# Reading side-chain swaps in a minibinder for a YceI family protein

The target is a YceI family protein from Pseudomonadota: MKKRLALLLFVLTPLVQAADYNVDIEGQHAFVQFKINHLGFSWLYGRFDTFDGSFSYDENAPEKAAIQMTVQTNSVNSNHAERDKHLRSDDFLNVAAHPTAKFVSTSFSPGADGHGTMTGDLTINGVTNKVELDVQFVGAGDDPWGGHRRGYEATTEISLSEYKIKRNLGPASDKLYLTVSVEGVKK

The starting design is a 93-residue minibinder: SLSNEERQQFIREALEELIAFLERVLPMGGDSPESQRDQEILRWLIDQSEEILRRYRAAEGKEVSEDRHEISLYIIREHQQIGQMLENNLRNQ

Folding the sequences together gives this model.
């Protein structure tokens, strides 16, 4: 009798996994964007057009929120074909050797008013560094198709030299500012 | 149409001329913050152009990909344009 009760409790524990979300790539309600200072004159914006990911959220344990994202580095888009070719080369992203960039969260610290801090491992150019994201919850609710959606925006700064990217876009352009927007669809 | 070796030679010569130009512009400024910023950009342009030149010199007798040639020509054009802008700025300071 006690062994059967312990087995029942074990079965109930895995059922919490129903809180998982897939990033809505099909609807294109997700963006991976960056900006970098161009010679001290302006901001150069770019994005990655091809990526996927998933995240978990449990309202009873918000600190257990987790995400993973995989970006196809050849999808870099700075609205300039020759620059994008250069960004894909071994001067920057080195797409031939490193076709993906990845983020895997390691912890989440929920804060007030839908704000939180997420730490995780970011891999670019085959180099992994720990980063901290400022995360803002945007909204959640049922959609018109019988599903449930949940959205976030996250920001961080990274140093290109910490990823062994030797070239930059000028002497003040080591720091790159990332913005990620995701809307997840509950599985 | 140029062979790979002829394109390499053209690019090496273009980089040598670019570097020589940028080096002539570098001392033109004074001590103002604007001149110091422009000179910092020039030193960066020189360093980056010299790195590309070193890669081409190391590749002598070997093939360099068509993509690398196109990227190198793009960089040369960008560095020339920035250098000309900085020359104009430094002359007017």
């Amino acid at each position: 009798m006690k062994k059967r009760l312990a087995l029942l409790l074990f079965v109930l524990t895995p059922l919490v996994q129903a809180a998982d979300y897939n990033v809505d790539i099909e609807g294109q309600h997700a963006f991976v964007q960056f900006k970098i200072n161009h010679l001290g004159f302006s901001w150069l914006y770019g994005r990655f057009d091809t990526f996927d990911g998933s995240f978990s959220y449990d309202e009873n344990a918000p600190e257990k929120a987790a995400i993973q994202m995989t970006v196809q580095t050849n999808s870099v888009n700075s609205n300039h074909a020759e620059r994008d070719k250069h960004l894909r080369s071994d001067d920057f992203l080195n797409v031939a050797a490193h076709p993906t960039a990845k983020f895997v969260s390691t912890s989440f610290s929920p804060g007030a008013d839908g704000h939180g801090t997420m730490t995780g491992d970011l891999t670019i150019n085959g180099v992994t560094n720990k980063v901290e994201l400022d995360v803002q919850f945007v909204g959640a609710g049922d959609d018109p198709w019988g599903g449930h959606r949940r959205g976030y925006e996250a920001t961080t700064e990274i140093s290109l030299s910490e990823y062994k990217i030797k070239r930059n876009l000028g002497p003040a352009s080591d720091k790159l500012y990332l913005t990620v927007s995701v809307e997840g669809v509950k599985k | 149409s140029l062979s790979n070796e002829e394109r390499q030679q053209f690019i090496r010569e273009a980089l040598e001329e670019l570097i020589a130009f940028l080096e002539r512009v570098l001392p033109m400024g004074g001590d103002s913050p604007e001149s110091q910023r422009d000179q910092e950009i020039l030193r960066w342009l020189i360093d980056q152009s010299e790195e590309i030149l070193r890669r081409y010199r190391a590749a002598e007798g070997k093939e360099v990909s068509e993509d690398r040639h196109e990227i190198s020509l793009y960089i040369i054009r960008e560095h020339q344009q920035i250098g000309q802008m900085l020359e104009n700025n430094l002359r007017n300071q």

The target site combines a helical stretch (Glu82, Arg83, Lys85, His86), a strand residue (Phe41) and loops carrying Leu39, His80, Ser89 to Asp91, and Arg167 to Pro171. The binder meets it with helices 2 and 3.

All structures and binding effects here come from evaluating computer models, not from measurement. Each variant is compared with the parent sequence, meaning the best design so far.

## I71M

Problem: Is the I71M variant worth pursuing for binding?

Solution: No, it is predicted to bind far worse. The binder's Ile71, on helix 3, rests against the target's Lys85 and His86. With methionine, the model finds no reliable placement for the binder. A longer, more flexible side chain may fit this spot poorly.

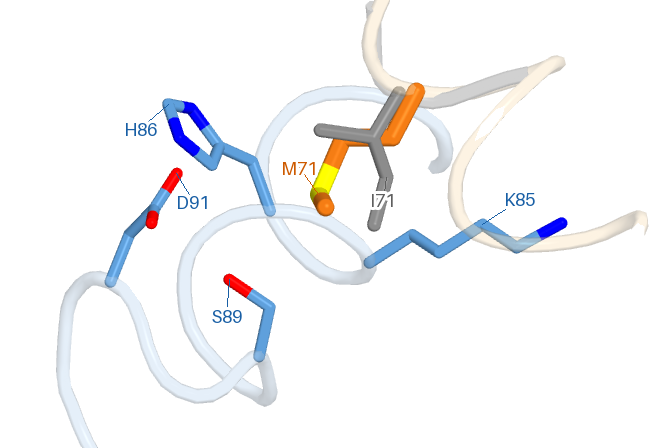
I71M beside target Lys85, His86, Ser89 and Asp91, with the old side chain gray, the new one orange and target residues blue. Throughout, dashed lines are the polar contacts of just the one model drawn; some don't hold up in repeat predictions, and the text doesn't count them.

## I41W and E51K

Problem: Does I41W with E51K weaken or strengthen the modelled association?

Solution: It weakens it in the prediction. On helix 2, Ile41 touches target Leu39 and Pro171; tryptophan keeps both and adds Gly170. Binder position 51 makes no lasting contact before or after its charge reversal. The contacts don't explain the decline.

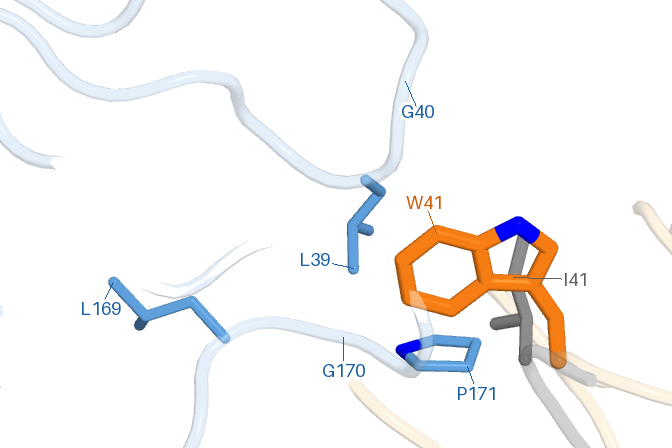
I41W near target Leu39, Gly170 and Pro171.

## W44R and Y74W

Problem: Would W44R with Y74W hurt the binder's predicted grip?

Solution: Yes, it should weaken binding greatly. The binder's Trp44 lies along target Leu169, Gly170 and Pro171 and hydrogen-bonds to Asn168, while its Tyr74 nestles against target His80, Glu82 and Arg83. Replacing both aromatics leaves the binding arrangement uncertain, and either swap could be responsible.

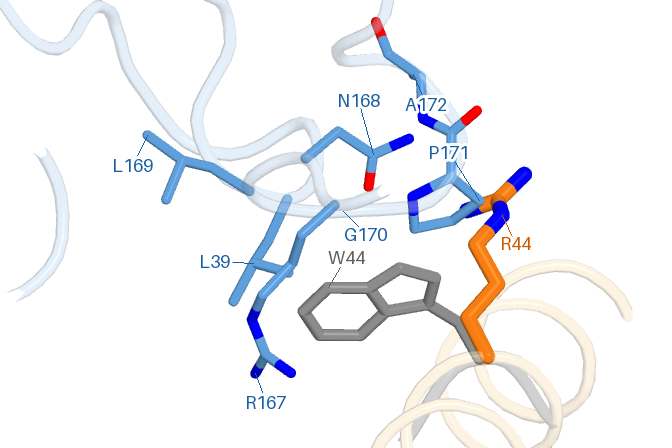
W44R, with the variant laid onto the parent's pose, near target Leu39 and Arg167 to Ala172.

## Y74D

Problem: Rank Y74D against the parent sequence: which is expected to bind more strongly?

Solution: The parent, by a wide predicted margin. Aspartate gives up the tyrosine ring's packing and puts negative charge near the target's Glu82. The salt bridge from binder Arg77 to Glu82 also disappears. Lost packing and charge repulsion probably both contribute.

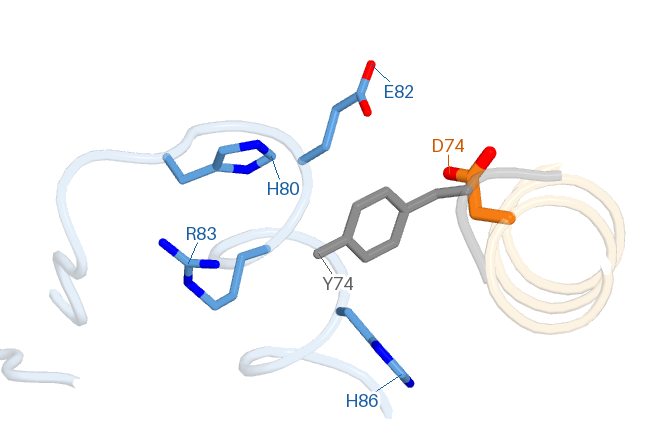
Y74D among target His80, Glu82, Arg83 and His86.

## Q48E

Problem: Is the Q48E variant worth pursuing for binding?

Solution: Yes, it is predicted to bind better. On helix 2, Gln48 hydrogen-bonds to the target's Arg167. Glutamate, similar in shape but negative, lies against that arginine and forms a salt bridge, the likely source of the gain. Binder Trp44 also settles against target Asn168. Q48E joins the parent sequence.

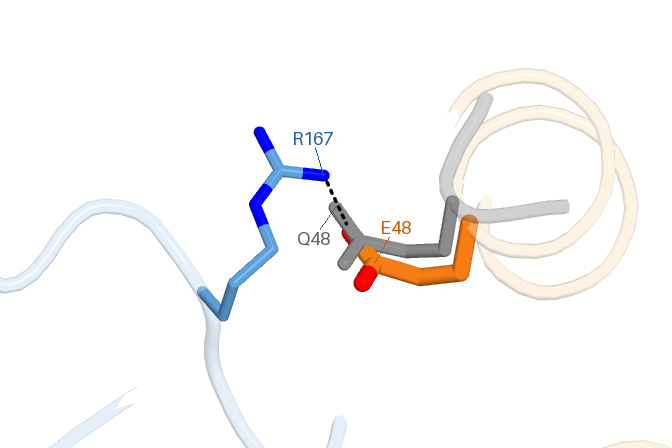
Q48E beside target Arg167.

## W44G and I75L

Problem: Does W44G with I75L weaken or strengthen the modelled association?

Solution: It is predicted to weaken it. Trp44 covers target Leu39 and Asn168 to Pro171, whereas glycine only grazes Asn168 and Leu169. Binder position 75 touches target His86 as either residue.

Elsewhere, binder Leu45 reaches target Leu169, and binder Glu78 pairs with target Arg167 as Glu51 loses touch with it. These gains apparently fall short, though the swaps' separate effects are unknown.

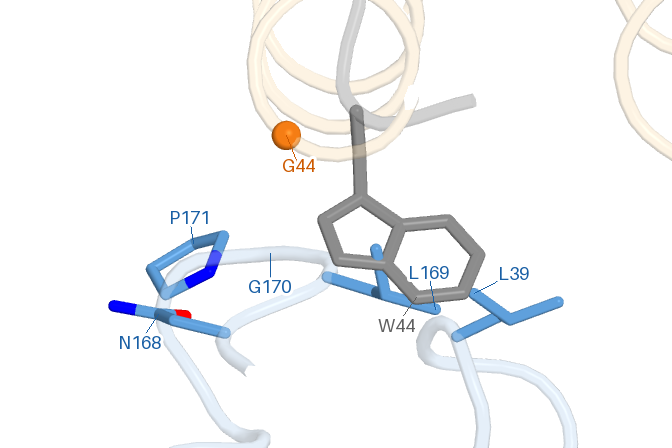
W44G near target Leu39 and Asn168 to Pro171.

## R37A and I41F

Problem: Would R37A with I41F hurt the binder's predicted grip?

Solution: Yes, a large loss is expected. In the parent, binder Arg37 and Ile41 both touch the target's Phe41. Neither replacement does, although the new phenylalanine keeps target Leu39 and reaches Gly170 and Pro171.

Binder Glu40 loses Pro171, and Trp44 loses its Asn168 hydrogen bond and Leu169 contact. Together, the swaps seem to unseat helix 2.

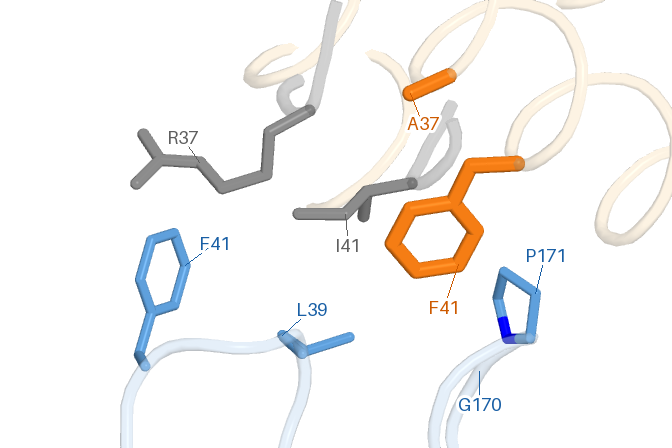
I41F and R37A near target Leu39, Phe41, Gly170 and Pro171.

## D67S and Y74F

Problem: Rank D67S with Y74F against the parent sequence: which is expected to bind more strongly?

Solution: The parent has the stronger predicted binding. On helix 3, Asp67 forms a salt bridge with target Lys85, which neutral serine only brushes. Phenylalanine keeps Tyr74's packing partners. The missing bridge is a plausible cause, but the missing hydroxyl could matter too.

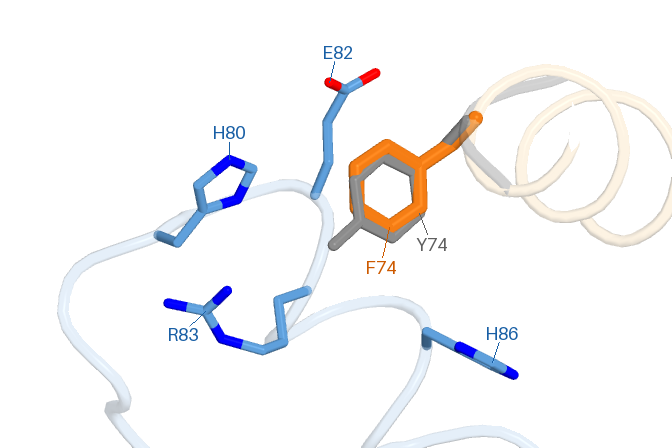
Y74F among target His80, Glu82, Arg83 and His86.

## I71A

Problem: Is the I71A variant worth pursuing for binding?

Solution: No, its computed binding is far worse. Alanine removes most of the side chain that meets target Lys85 and His86, and the complex can no longer be modelled with confidence. Since methionine also fares badly, the spot seems to need isoleucine's shape as well as nonpolar character.

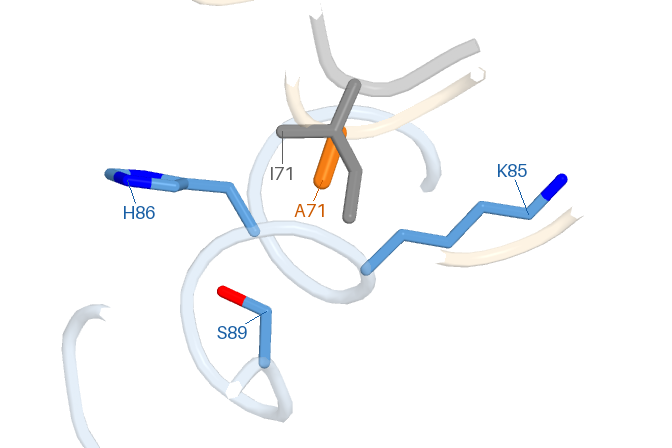
I71A beside target Lys85, His86 and Ser89.

## D67W

Problem: Does D67W weaken or strengthen the modelled association?

Solution: It weakens predicted binding sharply. Tryptophan leans on target Ser89 but gives up Asp67's salt bridge to Lys85. A bulky, neutral ring appears to be a poor substitute for that charge pair.

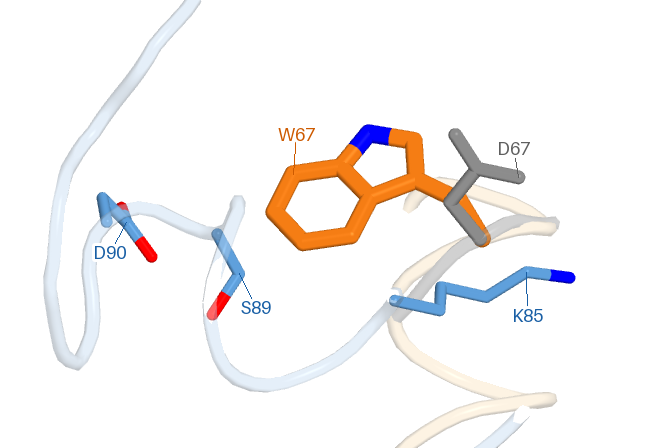
D67W near target Lys85, Ser89 and Asp90.

## Q8K and E40A

Problem: Would Q8K with E40A hurt the binder's predicted grip?

Solution: No, binding should hold about steady. Position 8, on helix 1, has no stable target contact as either residue. Shortening binder Glu40 to alanine leaves only a glancing touch on target Pro171, suggesting that this contact matters little. Neither swap is kept.

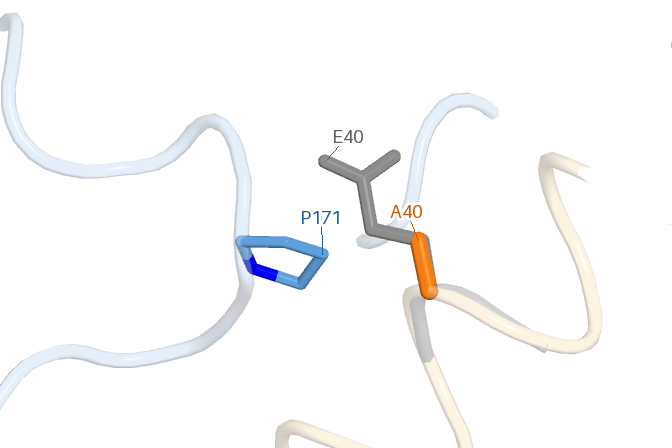
E40A beside target Pro171.

## E48F

Problem: Rank E48F against the parent sequence: which is expected to bind more strongly?

Solution: The parent comes out ahead in the prediction. Phenylalanine touches target His86, Asp91 and Arg167, but cannot keep Glu48's salt bridge to Arg167. Binder Trp44 loses its Asn168 hydrogen bond, and Glu51 its Arg167 contact. Charge pairing seems more valuable here than broader packing.

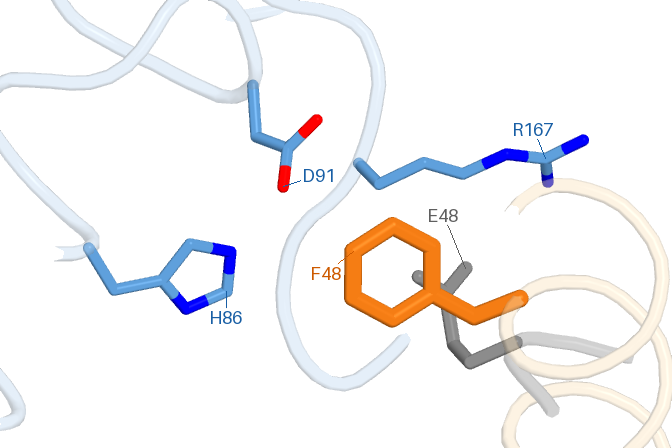
E48F among target His86, Asp91 and Arg167.

## D47E and I82T

Problem: Is D47E with I82T worth pursuing for binding?

Solution: Yes, it is expected to bind better. On helix 2, Asp47 has no consistent partner, while the longer glutamate just reaches target Arg167. On helix 3, Ile82 presses against target Leu39, which threonine hardly meets. These contacts don't explain the gain, and neither swap can be credited alone. Both join the parent sequence.

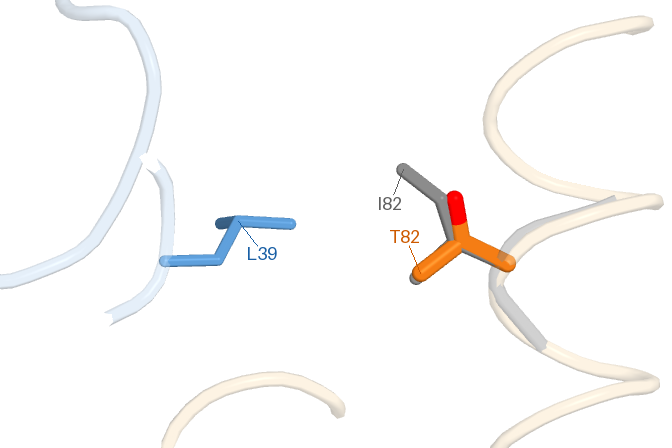
I82T beside target Leu39.

## Y74H

Problem: Does Y74H weaken or strengthen the modelled association?

Solution: It weakens it greatly, by prediction. Histidine touches and hydrogen-bonds to target Glu82, but loses tyrosine's contacts with His80 and Arg83. Binder Arg55 gains a salt bridge to target Asp90. The smaller, more polar ring probably covers too little of the patch for these additions to compensate.

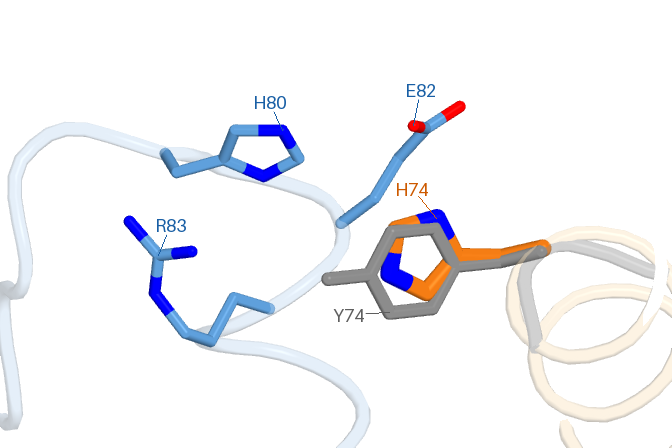
Y74H among target His80, Glu82 and Arg83.

## E48R and H79F

Problem: Would E48R with H79F hurt the binder's predicted grip?

Solution: Yes, it should weaken binding. Arginine trades Glu48's salt bridge to target Arg167 for one to Asp91, while bringing positive charge close to Arg167. Binder Glu51 loses its Arg167 contact, and Arg55 gains a bridge to target Asp90.

Binder position 79 has no regular target contact as either residue. Repulsion is a reasonable suspect, though the swaps are not tested separately.

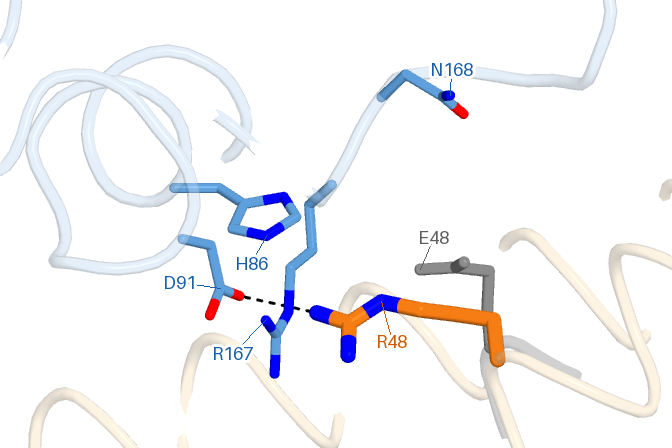
E48R among target His86, Asp91, Arg167 and Asn168.

## E51D and I71Q

Problem: Rank E51D with I71Q against the parent sequence: which is expected to bind more strongly?

Solution: The parent is far stronger in the model. The swaps shorten Glu51, which rests on target Arg167, and put a polar amide in place of Ile71 against target Lys85 and His86. No dependable bound arrangement emerges. This echoes the other swaps at 71, although E51D may contribute.

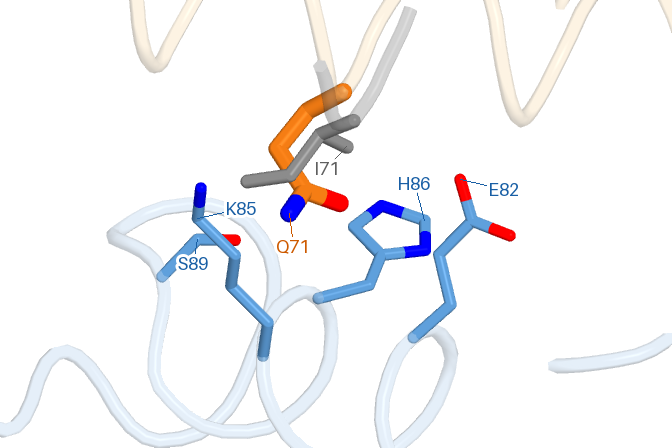
I71Q near target Glu82, Lys85, His86 and Ser89.

## E40A and R77W

Problem: Is E40A with R77W worth pursuing for binding?

Solution: No, it is predicted to bind worse. Alanine again only skims target Pro171. On helix 3, tryptophan loses Arg77's salt bridge to target Glu82 and finds no stable partner, while binder Arg55 gains a bridge to target Asp90. E40A was tolerated alongside Q8K in an earlier parent, so suspicion falls on R77W, without proof.

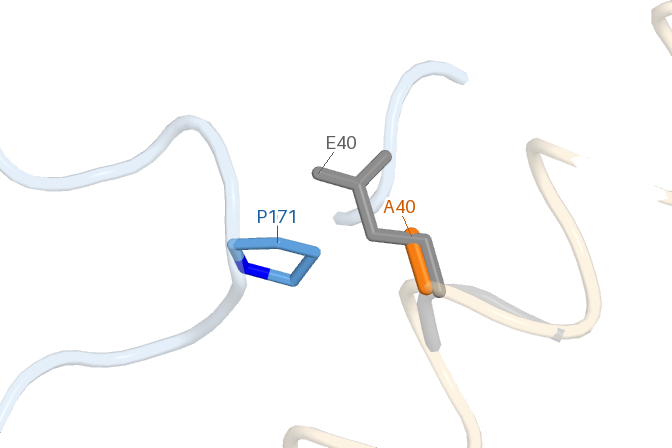
E40A next to target Pro171.

## E40V and W44V

Problem: Does E40V with W44V weaken or strengthen the modelled association?

Solution: It weakens computed binding substantially. Valine at 40 still touches target Pro171. Valine at 44 keeps only Leu169 from tryptophan's broad footprint and loses the Asn168 hydrogen bond. Binder Arg37 also comes away from target Phe41. The missing ring is a likely cause, though both swaps may matter.

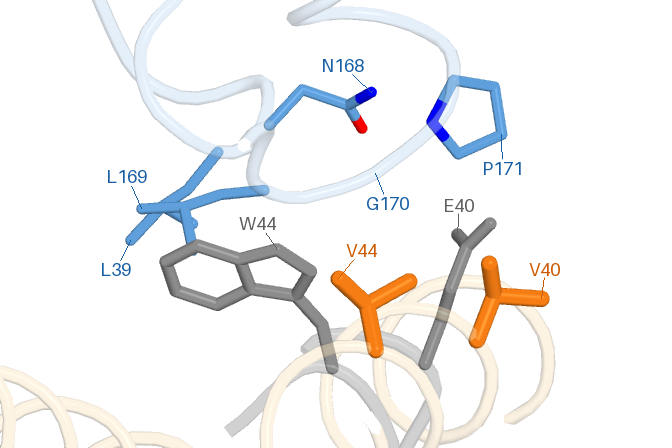
W44V and E40V near target Leu39 and Asn168 to Pro171.

## What this target wants from a binder

The best design carries D47E, Q48E and I82T: SLSNEERQQFIREALEELIAFLERVLPMGGDSPESQRDQEILRWLIEESEEILRRYRAAEGKEVSEDRHEISLYIIREHQQTGQMLENNLRNQ

Its interface is modelled with confidence, and it is predicted to bind far better than the starting design.

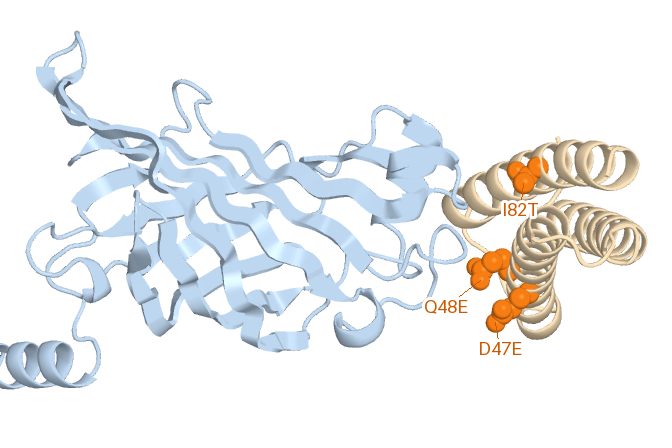
The whole final complex, with the target pale blue, the binder pale orange and side chains that differ from the start as orange spheres.

On helix 3, the predictions favor a branched nonpolar isoleucine at 71 against target Lys85 and His86, and a tyrosine at 74 spanning His80, Glu82 and Arg83. On helix 2, they favor tryptophan at 44 across Leu39 and the Asn168 to Pro171 loop, with Arg37 and Ile41 meeting target Phe41. The helix 2 evidence is less direct, because those positions only change in paired swaps.

Around this packing, the predictions favor complementary charges: glutamate at 48 for target Arg167, aspartate at 67 for Lys85, and probably arginine at 77 for Glu82. Binder Glu70 also pairs with Lys85, and Arg55 and Arg68 with the target's Asp90 and Asp91 loop, though none of these is varied. Glu47 and Thr82 are favored as a pair, while position 40 seems to tolerate alanine.

The models argue against reshaping Ile71, shrinking Trp44 or Tyr74, placing like charges beside target Glu82 or Arg167, and trading a salt bridge for a bulky aromatic. On this target, touching more residues does not by itself improve predicted binding.